User: The target is a bacterial DUF5348 domain-containing protein, possibly just one domain of it: MKRQGTMVTDEDSGRMDIRFGLLDYYGGLHCGECLDVLIDGEWVPTRIEMRDGWFLVGIQTDQLAGLIVRI

The starting nanobody is: QWQLVESGGGLVQAGGSLRLSCTASGRSFSTYTFGWYRQTAGNEREWVAWIDRLGYTGYADSVKGRFTISRDNAKNTVYLQMNSLKPEDTAVYYCAAVDEGTPARDRSESSLSWGQGTPVTVSS

Predicted structure:
């Protein structure tokens, strides 16, 4: 069963992460990891990658932090 | 010593709304992440929502779409707006804070700052 959280940055590692709760994190996202992102009320499957910054394949956004995701 | 004081709890009918406040006394309010927990008799505290120092938020599934957490750094206050309340939302609500300067792996429930709690009762 997938866990829903909010995408956040981890300044120490330079990775994106998912925060599930006040003390509860995914632990840092790696290239090629698949997840769903919530867009306009619908879950859209995607994959996170890193080139000139972190991005979600097929998702047009200028900011990943704050996106609602599940993994 | 830094303190968290909750207020705004009370009795409300199902479908109603309440706004909880958590006022922090002390330094460095802006560097903390805040959350709300709730507890019913005989159960462990349940996480409800968090808001970080940048304003990003997260919610438990049971409250999504009904509850909104916010913060006002000028007033050193965190809010929980609770709408469309249900009898199962009845609990003592606690404000909690974690210092983001502590590495996430070193954080635990014992490292949280807690308020004394504010009771909320939702009647059917």
């Amino acid at each position: 069963m997938k866990r829903q959280g909010t995408m956040v940055t981890d300044e120490d590692s330079g990775r994106m992460d998912i925060r599930f709760g006040l003390l509860d994190y995914y632990g840092g996202l790696h290239c090629g990891e698949c997840l769903d992102v919530l867009i306009d009320g619908e879950w859209v499957p995607t994959r996170i990658e890193m080139r000139d910054g972190w991005f979600l394949v097929g998702i047009q956004t200028d900011q990943l932090a704050g996106l609602i995701v599940r993994i | 010593q830094w303190q968290l004081v909750e207020s705004g709890g009370g009795l409300v009918q199902a479908g109603g709304s309440l706004r909880l406040s958590c006022t922090a006394s002390g330094r460095s309010f802006s560097t903390y992440t805040f959350g709300w927990y709730r507890q019913t008799a005989g159960n462990e505290r349940e996480w409800v929502a968090w808001i970080d120092r940048l304003g990003y938020t997260g919610y438990a599934d049971s409250v999504k779409g009904r509850f909104t957490i916010s913060r006002d750094n000028a007033k050193n206050t965190v809010y929980l707006q609770m709408n469309s309340l249900k009898p199962e939302d009845t609990a003592v609500y606690y404000c909690a804070a974690v210092d983001e300067g502590t590495p996430a792996r070193d954080r635990s429930e014992s490292s949280l700052s807690w308020g004394q709690g504010t009771p909320v009762t939702v009647s059917s």

Where do they meet?

Model: The site spans target strands and loops, especially R19 to Y25. Binder T33, Y37, W50, V98 and L112 surround target L22, while binder Y56 lies against target A65 and G66. Numbering is sequential along each chain, not by an antibody scheme. All structures and changes in binding here are computed, not measured.

User: What does T33P/W50Y do to the binder?

Model: T33 in CDR1 rests on target L22, and W50 in CDR2 covers target T6, R19, G21 and L22. The variant comes out behind the start in the prediction. It has no reliable pose to explain why.

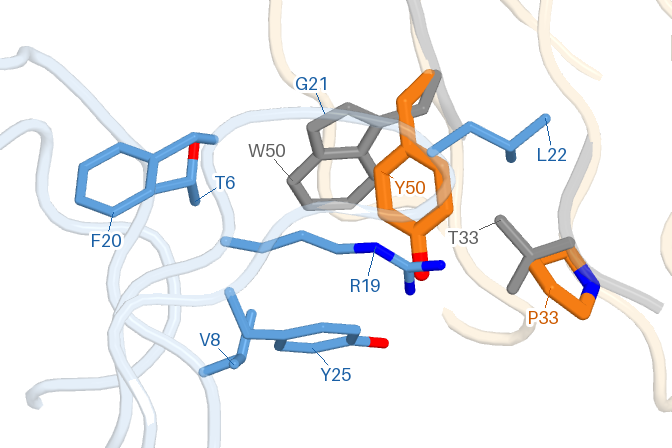
T33P/W50Y overlaid on the earlier pose near target R19 and L22, with old side chains gray, new ones orange and target residues blue. Each close-up shows one of several predicted models, with close polar atoms joined by dashes; the text counts only contacts that most of the models share.

User: And F34M/T57R?

Model: F34 grazes target L22, and the backbone of T57 hydrogen-bonds to target T6. The prediction puts this level with the start. Both contacts persist, the bond probably because it needs no particular side chain.

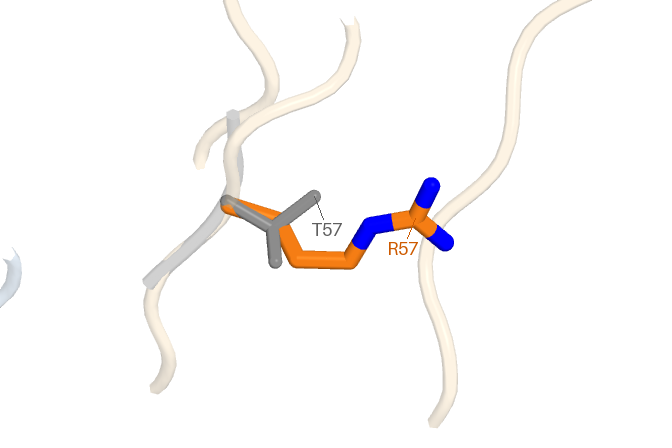
T57R, with no target residue close enough to draw.

User: What about G35D/Y56W?

Model: G35 in CDR1 just reaches target L22, while Y56 in CDR2 contacts target A65 and G66 and hydrogen-bonds to Q63. The pair falls far behind in the prediction. No dependable pose emerges; a charge beside leucine could be costly, but either mutation may be responsible.

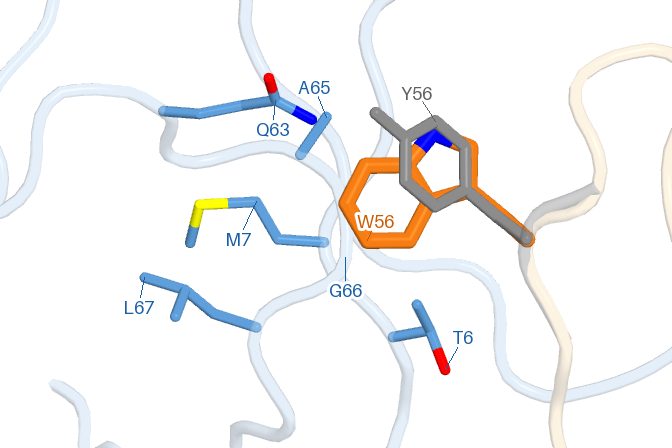
Y56W overlaid on the earlier pose near target Q63, A65 and G66.

User: How does G58Y fare?

Model: G58 in CDR2 brushes target T6. Tyrosine comes out far behind in the prediction. Its pose is uncertain, but there may be no room for a ring.

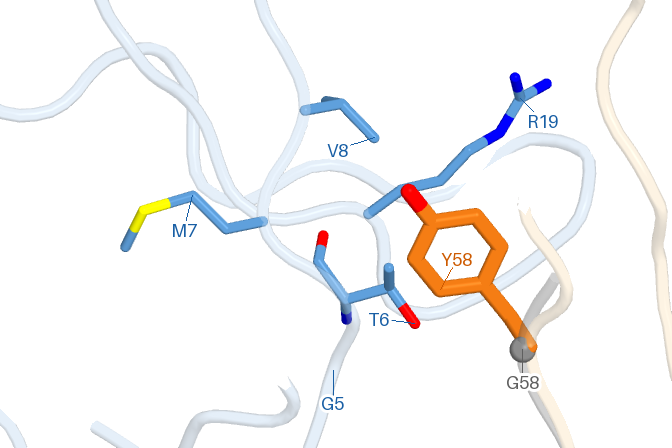
G58Y overlaid on the earlier pose near target T6 and V8.

User: What happens with Y56L?

Model: Y56 holds that hydrogen bond to target Q63, beside A65 and G66. Leucine comes out ahead in the prediction, giving the new working design. It keeps the packing without the bond, and binder K64 loses target Q4. A smaller nonpolar side chain may fit this patch better.

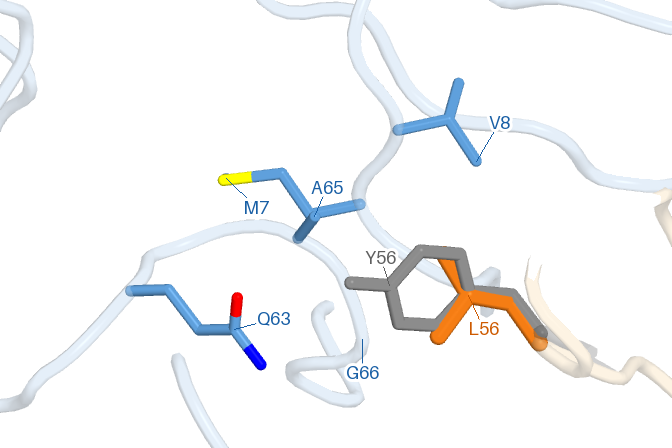
Y56L beside target Q63, A65 and G66.

User: Suppose F34Y is added?

Model: F34 has only marginal contact with target L22. Predicted binding is about unchanged, so the mutation is not kept. Tyrosine stays equally peripheral, though binder K64 regains its bond to target Q4.

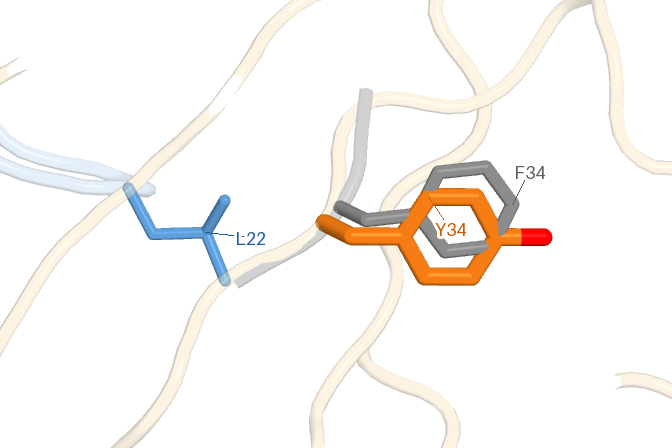
F34Y near target L22.

User: And G58A?

Model: G58 sits just at target T6. The variant lands far behind the working design in the prediction, without a trustworthy pose. Even a methyl group is costly, suggesting tight space or a backbone shape that needs glycine.

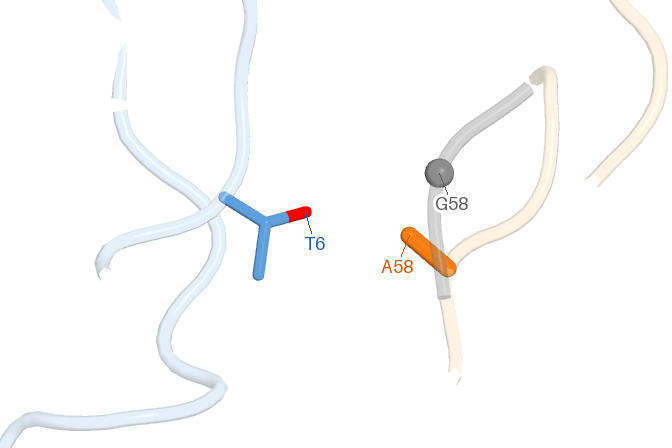
G58A near target T6.

User: What of W50Y/S111A?

Model: W50 spans target T6, R19, G21 and L22; S111 in CDR3 has no consistent partner. The prediction places this far behind. Tyrosine loses target T6 and alanine makes no steady contact, so the smaller ring is the likelier cause.

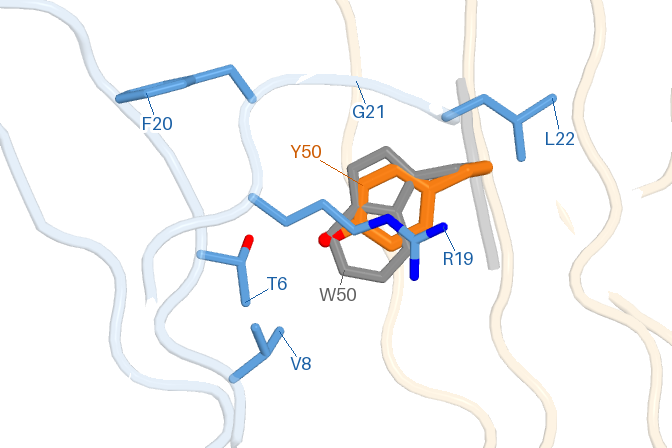
W50Y among target T6, R19, G21 and L22.

User: How about T33N/P103Q?

Model: T33 leans on target L22, and P103 in CDR3 on target D12. This comes out level in the prediction and is not carried forward. Both new residues only skim the target, and binder A104 leaves target Y25. Target R19 loses both its salt bridge to binder E100 and the nearby like charge of binder R107, which may offset each other.

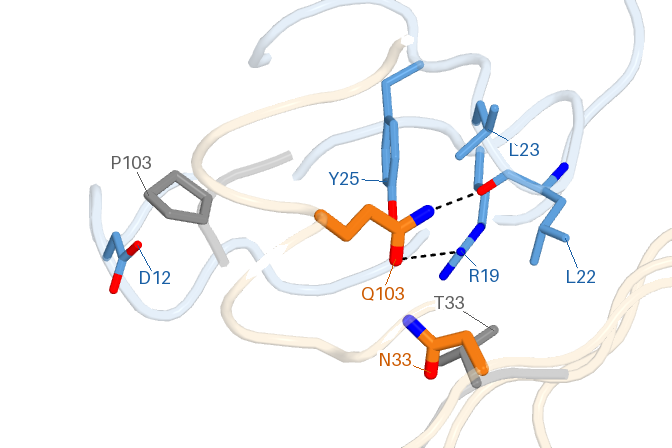
T33N/P103Q near target D12, R19, L22 and L23.

User: What does G35N/P103L give?

Model: G35 lightly touches target L22, and P103 meets target D12. In the prediction, the variant trails far behind. No pose is convincing, but both variants replacing G35 fare badly, hinting at limited room.

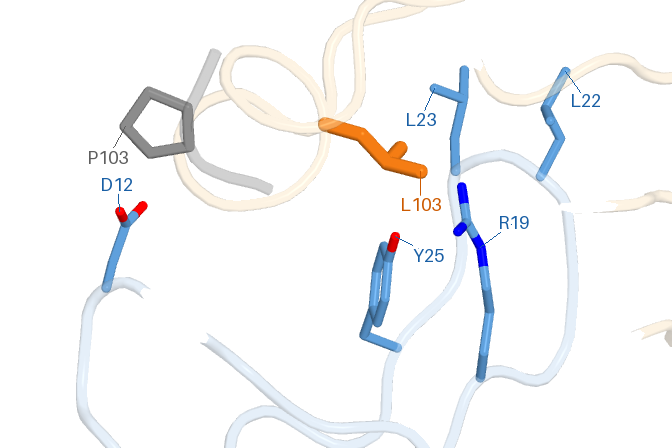
P103L overlaid on the earlier pose near target D12 and Y25.

User: And W50Y/G58E?

Model: Both old residues reach target T6, G58 only faintly. Their replacements come out far behind in the prediction. The binder shifts: Y50 hydrogen-bonds to the backbone of target F20 and E58 pairs with target R3, but framework W47 leaves target F20 and G21. The new bonds apparently cannot replace the original fit.

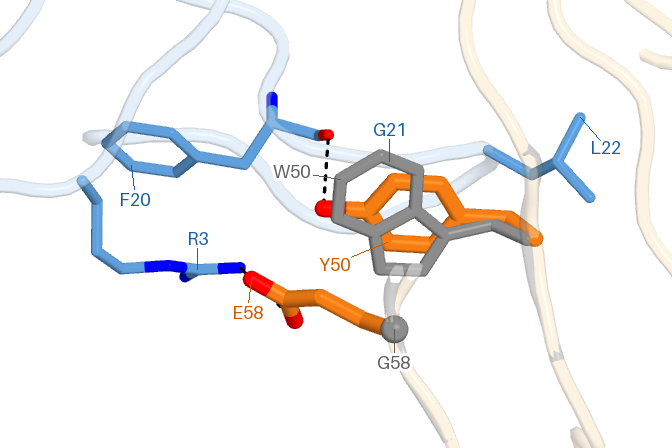
W50Y/G58E near target R3 and F20, with the old binder overlaid on the new pose.

User: What about W50Y/L56F?

Model: W50 bridges target T6 and the L22 loop, while L56 covers target A65 and G66. The pair ends up behind in the prediction. Y50 again misses target T6, but F56 picks it up, perhaps compensating in part.

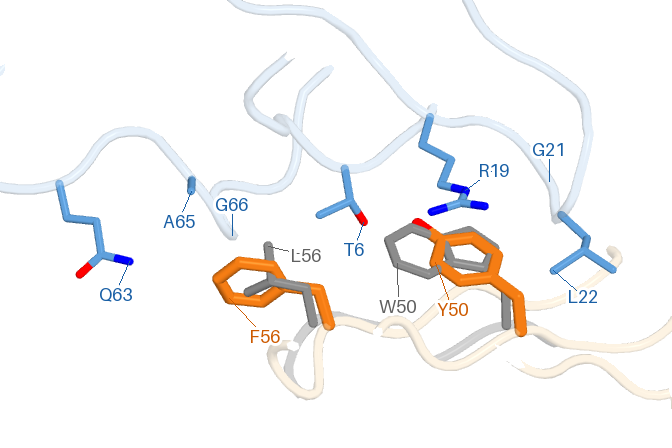
W50Y/L56F near target T6, L22, A65 and G66.

User: How does L56I compare?

Model: L56 nestles against target A65 and G66. Isoleucine comes out far behind in the prediction. It trades target A65 for T6, so branching next to the backbone may be a poor shape here.

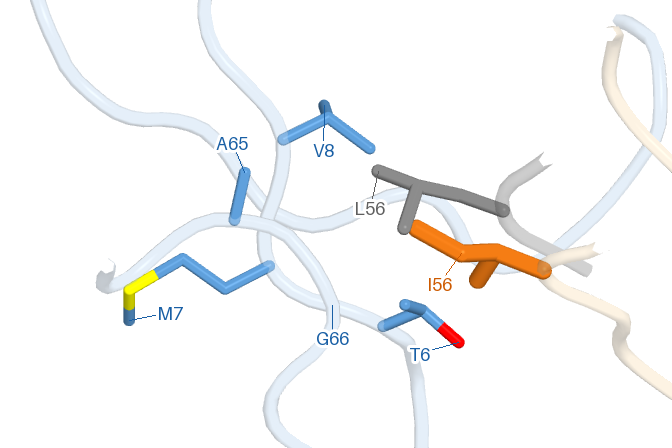
L56I beside target T6, A65 and G66.

User: What happens with T33D/G101R?

Model: T33 contacts target L22, and G101 in CDR3 has no stable contact. The prediction puts the pair ahead, and both join the working design. D33 takes over from binder E100 in a salt bridge with target R19, and binder K64 bonds to target Q4. R101 finds no lasting partner, so the new charge pair is a plausible reason, though neither mutation is tested alone.

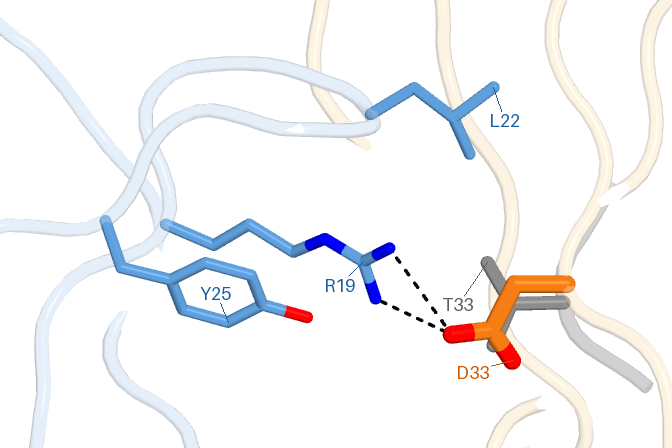
T33D near target R19, L22 and Y25.

User: And W50D/S108T?

Model: W50 lies across target T6, R19, G21 and L22, while S108 in CDR3 grazes target L23. This drops far behind in the prediction. D50 forms a salt bridge with target R19 and a hydrogen bond to the L22 backbone, but loses T6; binder T108 changes little. Binder D33 loses its bridge, and Y37 and V98 leave target L22. Polar bonds seem a poor substitute for the broad ring.

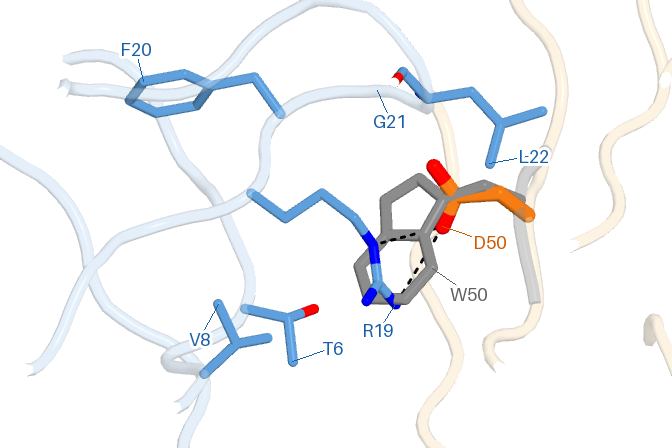
W50D among target T6, R19 and L22.

User: What does V98L/R107T do?

Model: In CDR3, V98 touches target L22, and R107 hydrogen-bonds to target Y25 while near positively charged target R19. The variant comes out ahead in the prediction and becomes the working design. L98 keeps contact with target L22, binder Y37 loses it, and T107 merely brushes target L23. Less repulsion, a fuller nonpolar fit, or both could explain the gain.

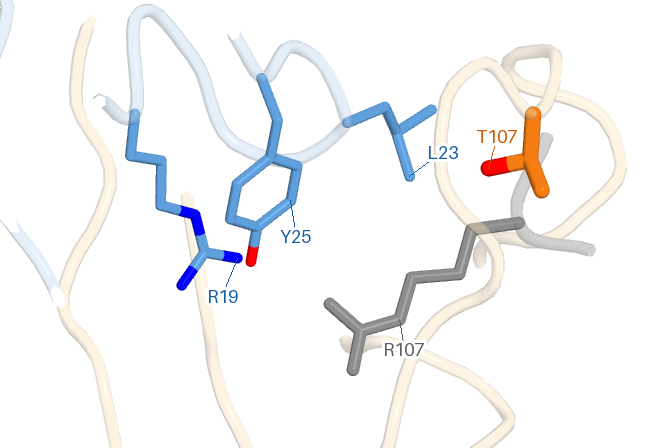
R107T near target R19, L23 and Y25.

User: How about L56G/G58S?

Model: L56 rests on target A65 and G66, and G58 skims target T6. The prediction leaves this far behind, with no settled pose. It probably removes useful packing while disturbing the sensitive glycine position.

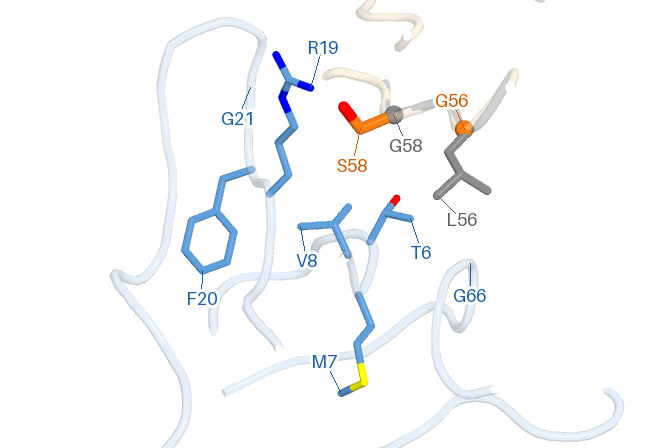
L56G/G58S overlaid on the earlier pose near target T6 and G66.

User: And L56Y/E109W?

Model: L56 covers target A65 and G66, and E109 in CDR3 lies against target L23. Together the mutations come out behind in the prediction. Tyrosine restores the bond to target Q63, but W109 hardly reaches target L23, and binder R53 loses its salt bridge to target E11. This fits the earlier preference for leucine, though both mutations may contribute.

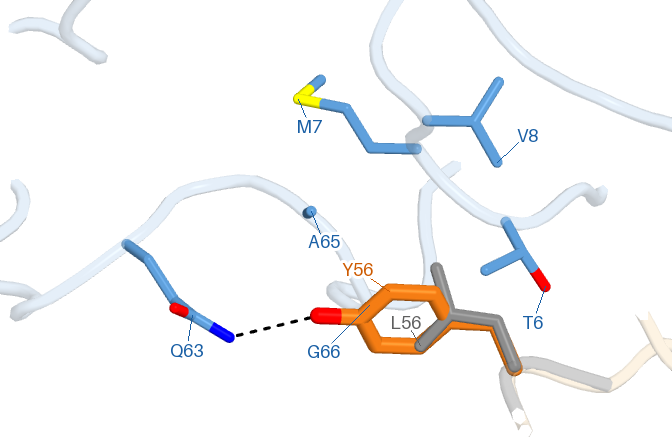
L56Y beside target Q63, A65 and G66.

User: What of D33S/F34H?

Model: D33 pairs with target R19, and F34 is at the edge of target L22. The variant falls behind in the prediction. H34 stays peripheral, binder L98 moves from target L22 to L23, and binder Y37 and A104 gain packing. S33 offers target R19 only a hydrogen bond, suggesting that the charge matters.

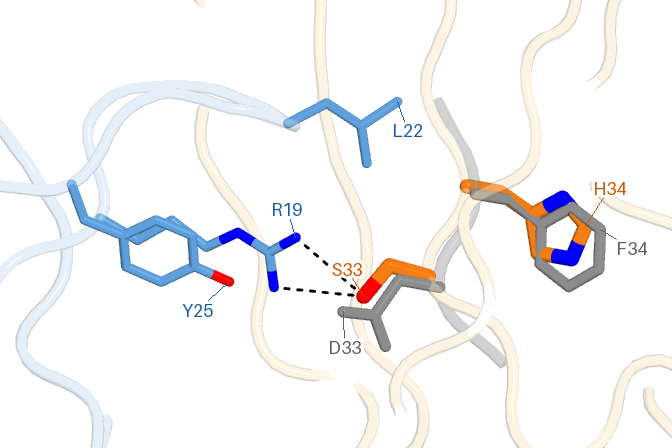
D33S/F34H near target R19 and L22.

User: Which design is best overall?

Model: The one carrying T33D/Y56L/V98L/G101R/R107T comes out far ahead of the start in the prediction, with a confidently modelled interface. Its sequence is: QWQLVESGGGLVQAGGSLRLSCTASGRSFSTYDFGWYRQTAGNEREWVAWIDRLGLTGYADSVKGRFTISRDNAKNTVYLQMNSLKPEDTAVYYCAALDERTPARDTSESSLSWGQGTPVTVSS

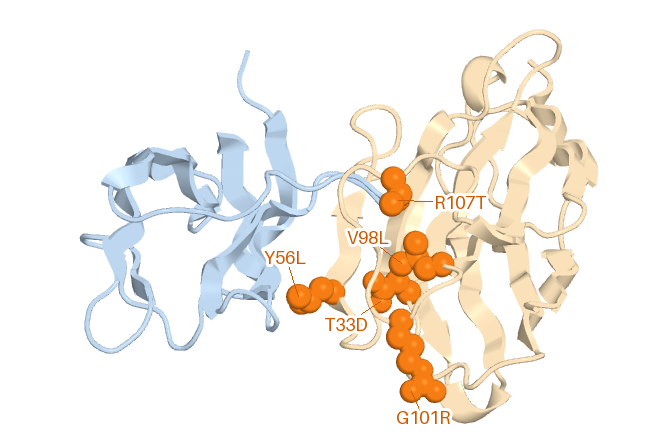
The final complex, with the target pale blue, the binder pale orange and side chains that differ from the start as orange spheres.

User: So what does this target want from a binder?

Model: The predictions favor nonpolar cover over target F20 to L23, from binder W47, W50, L98 and L112, with tryptophan at 50 also reaching target T6. They prefer leucine at binder 56 against target A65 and G66, beside the backbone bond from binder T57 to target T6.

Around that core, they favor complementary charges: binder D33 with target R19, binder R53 with target E11, and binder R105 with target D10 and D17. They disfavor replacing binder G58 or putting isoleucine at 56. On the less direct evidence of paired mutations, they also argue against shrinking W50, replacing G35, or leaving a positive charge near target R19.